The target is a DUF188 family protein from Halobacterium. Its site spans strands, loops and helices, with acidic residues (D31, D33, E90, D91, D93) alongside nonpolar ones (M1, A3, V35). The binder is a nanobody, numbered sequentially along its chain. All structures and binding outcomes here are computed predictions, not measurements.

Target sequence: MQAVAIDTNALLLPATQPLRLFEELDRLLGDYDAVVPQAVHDELVALAAGAGETASAASVGVDLATDRCGTLRTDVSYADDALHALAVSEDVDAVVTNDGPLKERVLDAGTPVIHLRGRTQLTITRP

Starting binder, the first parent: QLQLVESGGGLVQPGGSLRLSCEASGFTISGRRMAWYRQAPGKQRELVAFISLTDKTKYADSVKGRFTISRDNAKNTVYLQMNSLRPEDTAIYYCAKLRKGLGADEVQYWGKGTPVTVSS

The predicted pose of the binder on its target:
Amino acid sequence: MQAVAIDTNALLLPATQPLRLFEELDRLLGDYDAVVPQAVHDELVALAAGAGETASAASVGVDLATDRCGTLRTDVSYADDALHALAVSEDVDAVVTNDGPLKERVLDAGTPVIHLRGRTQLTITRP
Amino acid sequence: QLQLVESGGGLVQPGGSLRLSCEASGFTISGRRMAWYRQAPGKQRELVAFISLTDKTKYADSVKGRFTISRDNAKNTVYLQMNSLRPEDTAIYYCAKLRKGLGADEVQYWGKGTPVTVSS
Repeated sequence: MQAVAIDTNALLLPATQPLRLFEELDRLLGDYDAVVPQAVHDELVALAAGAGETASAASVGVDLATDRCGTLRTDVSYADDALHALAVSEDVDAVVTNDGPLKERVLDAGTPVIHLRGRTQLTITRP
Repeated sequence: QLQLVESGGGLVQPGGSLRLSCEASGFTISGRRMAWYRQAPGKQRELVAFISLTDKTKYADSVKGRFTISRDNAKNTVYLQMNSLRPEDTAIYYCAKLRKGLGADEVQYWGKGTPVTVSS
């Protein structure tokens, strides 16, 4: 069973883009476990407590993380660092992110990155 | 130093039960893929049971319904409860920590194994 870790910005996509995030992950991976580091979950909760379109999107993202993902406890307080640590430890098969700097860090660790292509699809970039 | 130490193996009669333990040191098992493998004499090592990052489980068809994998994160220990044991379950049982693989899970660390013998 494959495992993927999902970044905060990727969990905002279902509310902001015509992307069916988990249907696209199903297409790319088949049988998989989706996980969210605690730092990412905490960041989503903080965004949801704010105002405006970002808070609305983050509220959807919290629901998706709770309903579709498992949460991983980590000692790392920053979301990008937690995701990079999972890539380095080889505990996940891919990281789902559109953040350019994080994508480069994850690829440098030898871990594939799943990211948006266009507005409606995900694709895999391999190291 | 990263180690996996199995215990609980031994001699048991057909129909009996054993509980194997695998204590990890040097890393935490929480949020990691863990598995039990076994190797019978003259056979290749085979996957017996798997537990995912989120505690989803999978079993080899030959043990399904009889064996249960679990973990206790507080004790940093993985278990294999083996019920209704049969002579064909005789093997050395290995605990494993898995890592990402190229289309299949790859073992990162092996335990040293604990022997299980099921005989009359």

The first mutant combines L53Y in CDR2 with K97H in CDR3. Binder L53 rests against target A3 and V35, while K97 forms a salt bridge with target D91. The mutant scores far below the parent and cannot be placed reliably. Tyrosine may fit the aliphatic patch poorly, or the mostly neutral histidine may forfeit the charge pair.

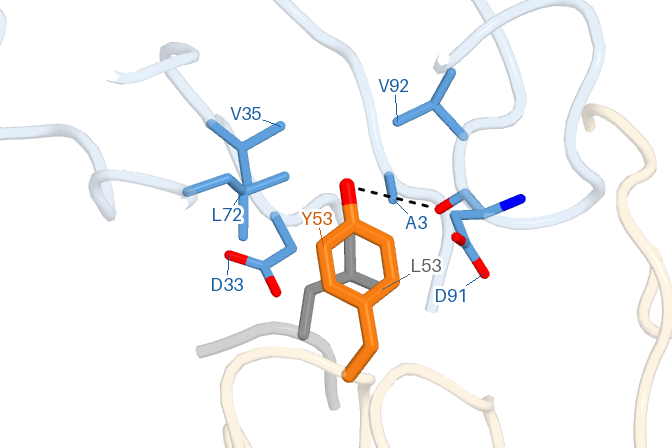
L53Y near target A3, V35 and L72, with the old side chain gray, the new one orange and target residues blue. In every panel, a dashed line is a polar contact in that particular model; a bond that most other predictions lack is treated as absent in the text.

R32F, K58E and R99T replace binder residues, spread across the CDRs, that form salt bridges with target D91, D31 and E90, respectively. The combination is predicted to impair binding severely. No dependable pose emerges, plausibly because so much positive charge is withdrawn from an acidic site.

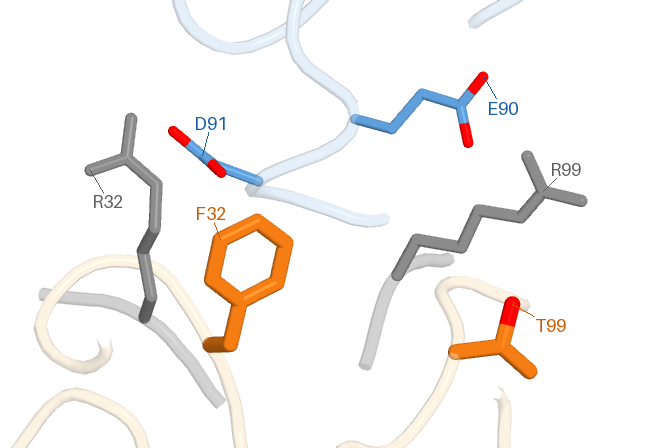
R32F and R99T beside target E90 and D91.

In CDR2, S52T accompanies L53Y. The serine hydrogen-bonds to target D33, and the leucine touches target A3 and V35. This mutant ranks far lower, with its placement uncertain. Suspicion falls on the recurring L53Y, although that edit is not isolated.

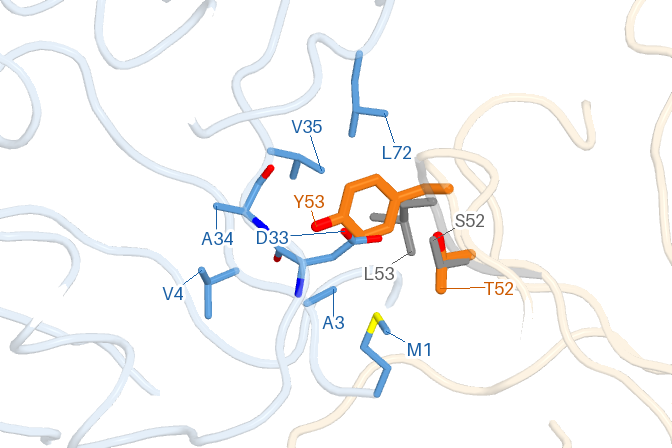
S52T and L53Y overlaid on the parent's pose, near target A3, D33 and V35.

R33Y and T54N come next. In CDR1, binder R33 pairs with target D93 and hydrogen-bonds to the target backbone at M1 and D91; binder T54 lies against target D33 and hydrogen-bonds to it. The modelled interface deteriorates sharply, leaving no trustworthy contacts. Tyrosine probably cannot reproduce arginine's charged hydrogen-bond network.

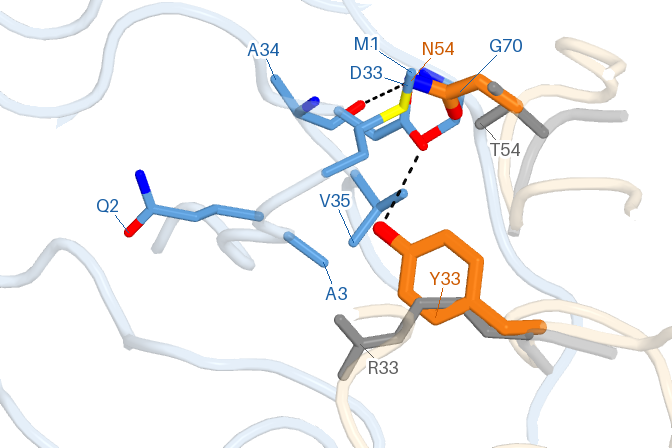
R33Y and T54N near target M1, A3, D33 and V35.

R33Y is then paired with T54L, again replacing the binder residues that engage target D93 and D33. The result scores far below the parent, with an unresolved pose. Similar losses with polar and nonpolar residues at binder position 54 point toward the shared R33Y, without proving it responsible.

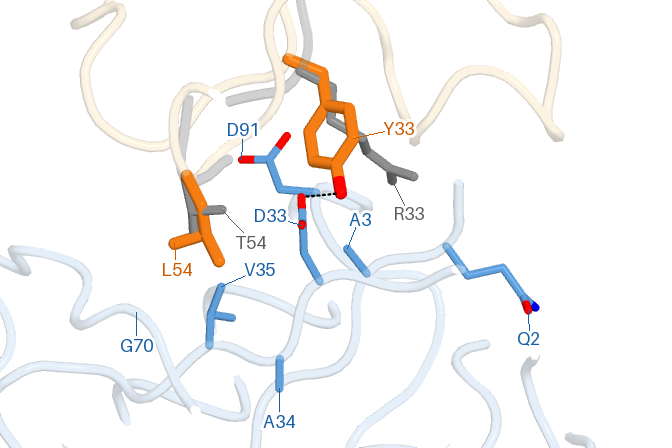
R33Y and T54L near target D33, V35 and D91.

K100Y alters a CDR3 lysine that lies along target E90, V92, D93 and T111 and hydrogen-bonds to the target backbone at E90 and G110. The mutant ranks lower. Its contacts are uncertain, but a flexible, positive side chain likely suits this acidic loop better than a rigid ring.

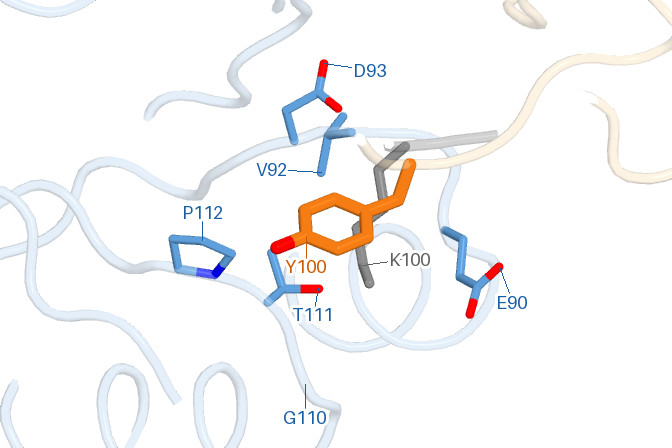
K100Y among target E90, D93, G110 and T111.

D105N neutralizes a CDR3 aspartate that only grazes target M1. The edit is predicted to improve binding, and this mutant becomes the parent. Binder N105 makes no persistent target contact, so contacts do not explain the gain; reduced repulsion from the acidic surface is one possibility.

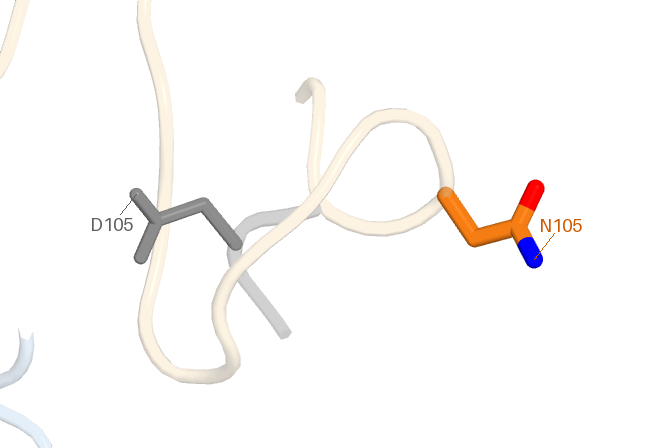
D105N in superposed binders, with no target residue close enough to draw.

S52Y, K100H and G101N are introduced together. Binder S52 hydrogen-bonds to target D33, K100 engages target E90, D93 and G110, and the G101 backbone bonds to target D93. The mutant ranks far below the parent and has no well-defined pose. Losing the lysine may contribute, as K100Y suggests, and so may losing glycine's backbone freedom.

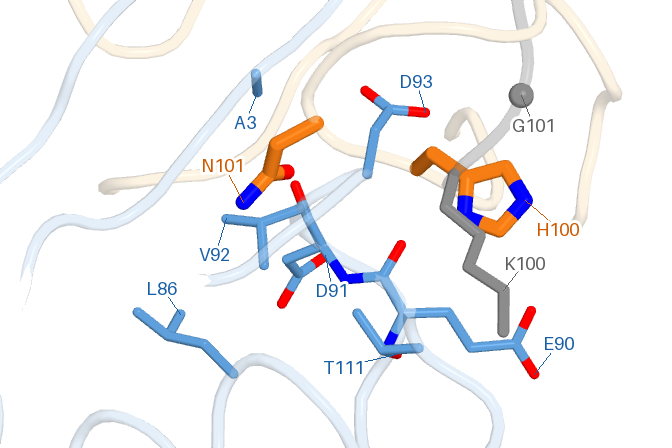
K100H and G101N overlaid on the parent's pose, near target E90, D93 and T111.

L98F and L102H replace CDR3 leucines, the former brushing target D91 and the latter resting on target Q2. The modelled interface deteriorates greatly. Binder H102 still meets target Q2 and F98 finds no steady partner, while the unedited K100 loses its hold on target E90 and G110. The edits may therefore act by distorting the loop.

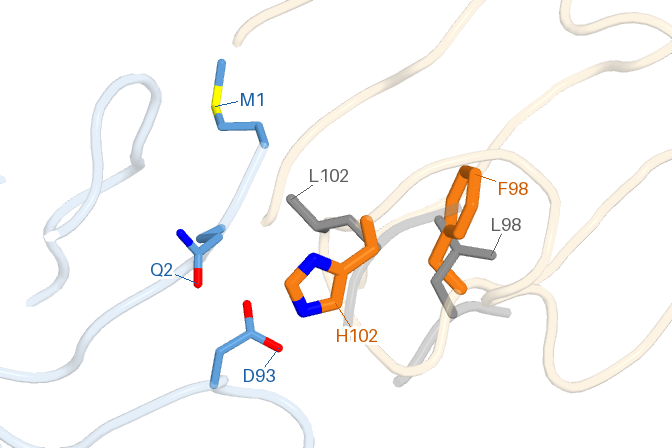
L98F and L102H near target M1, Q2 and D93.

F50G removes the CDR2 ring that sits against target M1. This edit alone is predicted to impair binding severely, and the binder's position becomes uncertain. Phenylalanine likely supplies important nonpolar packing against the methionine, and glycine may also loosen the binder's backbone.

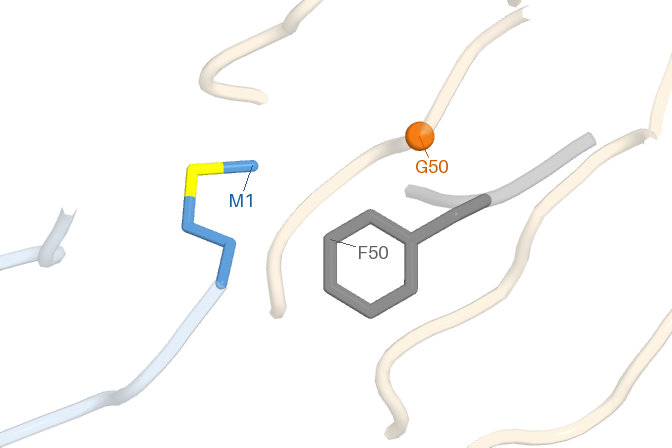
F50G beside target M1.

I29F and G31E in CDR1 are combined with G103F in CDR3. Binder G31 lightly touches target L72, whereas I29 and G103 have no lasting target contact. The mutant scores above the parent, and all three edits carry forward. Binder F29 nestles among target L72, T74, A82, A85 and L86; E31 meets target L72 and bonds to the backbone of target R73; F103 remains unengaged. Binder K97 and Q108 gain hydrogen bonds to the target backbone at S89, while R32 releases target D91. Covering a largely nonpolar patch could explain the gain, though no edit is isolated.

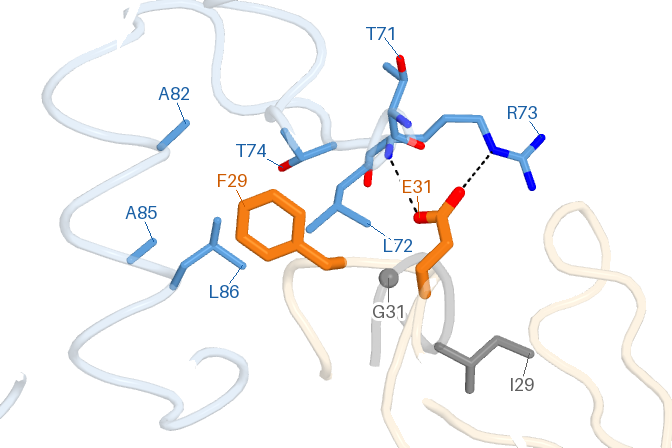
I29F and G31E in superposed binders, near target L72, R73, T74 and L86.

The next mutant carries T28Q, K97Y and K100N. The binder's T28 backbone bonds to target T74, K97 engages target S89 and D91, and K100 contacts target D93 and G110. It ranks far lower. Binder Y97 offers target D91 a hydrogen bond in place of a salt bridge, N100 scarcely reaches the target, Q28 disengages, and F29 loses much of its packing. New contacts from binder T54, K58 and R99 apparently cannot offset these losses.

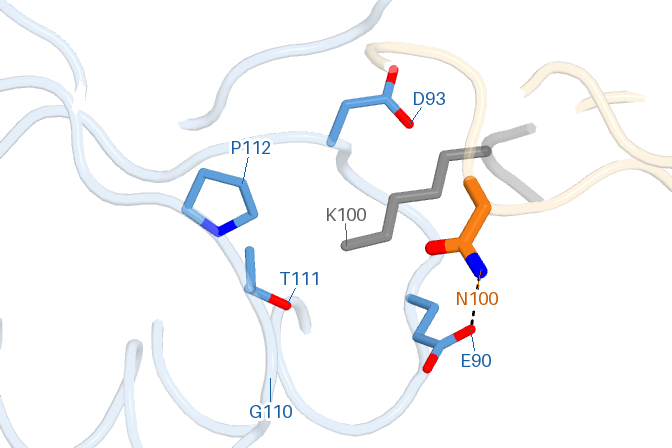
K100N near target E90, D93 and G110.

F29M, R33M and S52R replace the binder's ring on the target L72 patch, its arginine paired with target D93, and its serine bonded to target D33. The mutant scores far below the parent, and no reliable arrangement is found. The loss fits a need for binder R33, but the other edits could also contribute.

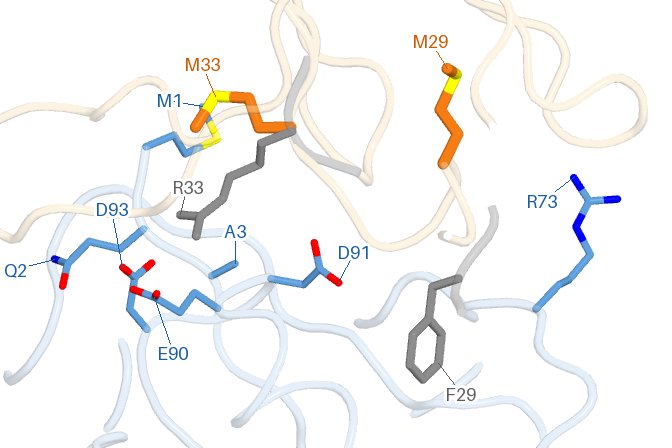
F29M and R33M overlaid on the parent's pose, near target M1, R73 and D93.

S52W and L98P replace the serine bonded to target D33 and a leucine that now skims target E90. The modelled interface improves, making this mutant the parent. The pose shifts: binder W52 lies against target M1, Y32 and D33 and hydrogen-bonds to the backbone of target Q2, while P98 has no stable contact. Binder R33, L53 and T54 gain packing against target A3, D91 and V35, respectively, as F29 leaves target T74, A85 and L86. The indole's broad face and hydrogen-bond donor may suit this surface, and proline may reshape CDR3; their effects cannot be separated.

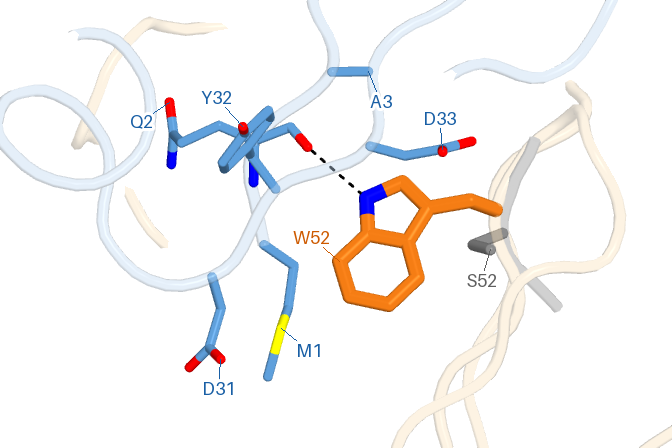
S52W among target M1, Q2, Y32 and D33.

T54H changes a threonine that hydrogen-bonds to target D33 and touches target D33, V35 and G70. The mutant ranks about level with the parent, which is retained. Binder H54 loses target V35 but preserves the other contacts, which may be why it is tolerated.

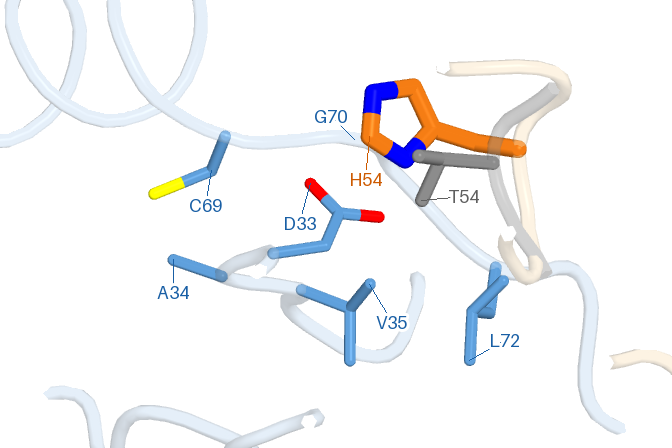
T54H beside target D33, V35 and G70.

The best design carries I29F, G31E, S52W, L98P, G103F and D105N. It ranks far higher than the starting binder, and its interface is predicted with confidence.

Final sequence: QLQLVESGGGLVQPGGSLRLSCEASGFTFSERRMAWYRQAPGKQRELVAFIWLTDKTKYADSVKGRFTISRDNAKNTVYLQMNSLRPEDTAIYYCAKPRKGLFANEVQYWGKGTPVTVSS

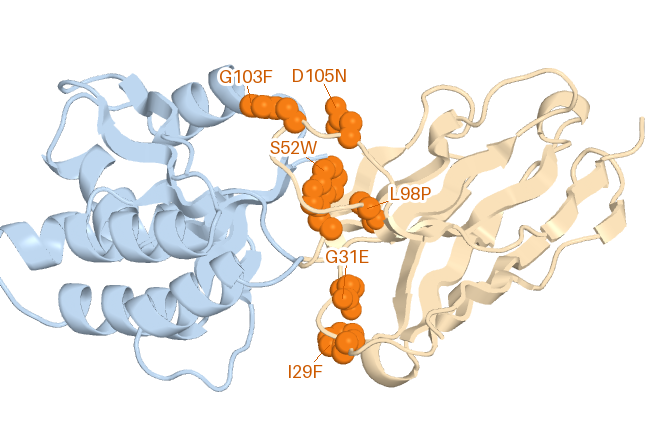
The final complex, with the target pale blue, the binder pale orange and side chains that differ from the start as orange spheres.

The predictions favor positive side chains facing the target's acids: binder R33 paired with target D93, K58 with target D31 and K97 with target E90. They also favor lysine at binder position 100, which in the final pose hydrogen-bonds to target A87, S89 and T111, with the adjacent G101 backbone bonding to target D93. A neutral amide is preferred over an acid at binder position 105.

Around these charges, the predictions favor aromatic and aliphatic packing. Binder F50 and W52 cover target M1, and L53 meets target L72. Binder L102 lies against target A94, P112 and I124, while F103, unengaged when introduced, reaches target Q2, L28, L29 and I124. Binder position 54 accepts threonine or histidine, both hydrogen-bonding to target D33, and the packing by binder F29 depends on the pose. The changes to avoid are removing the binder's F50 ring and putting tyrosine in place of K100. With less certainty, because they occur only in combinations, the predictions also disfavor replacing binder R33, introducing Y53, stripping several positive charges and altering CDR3 in ways that pull K100 from the target.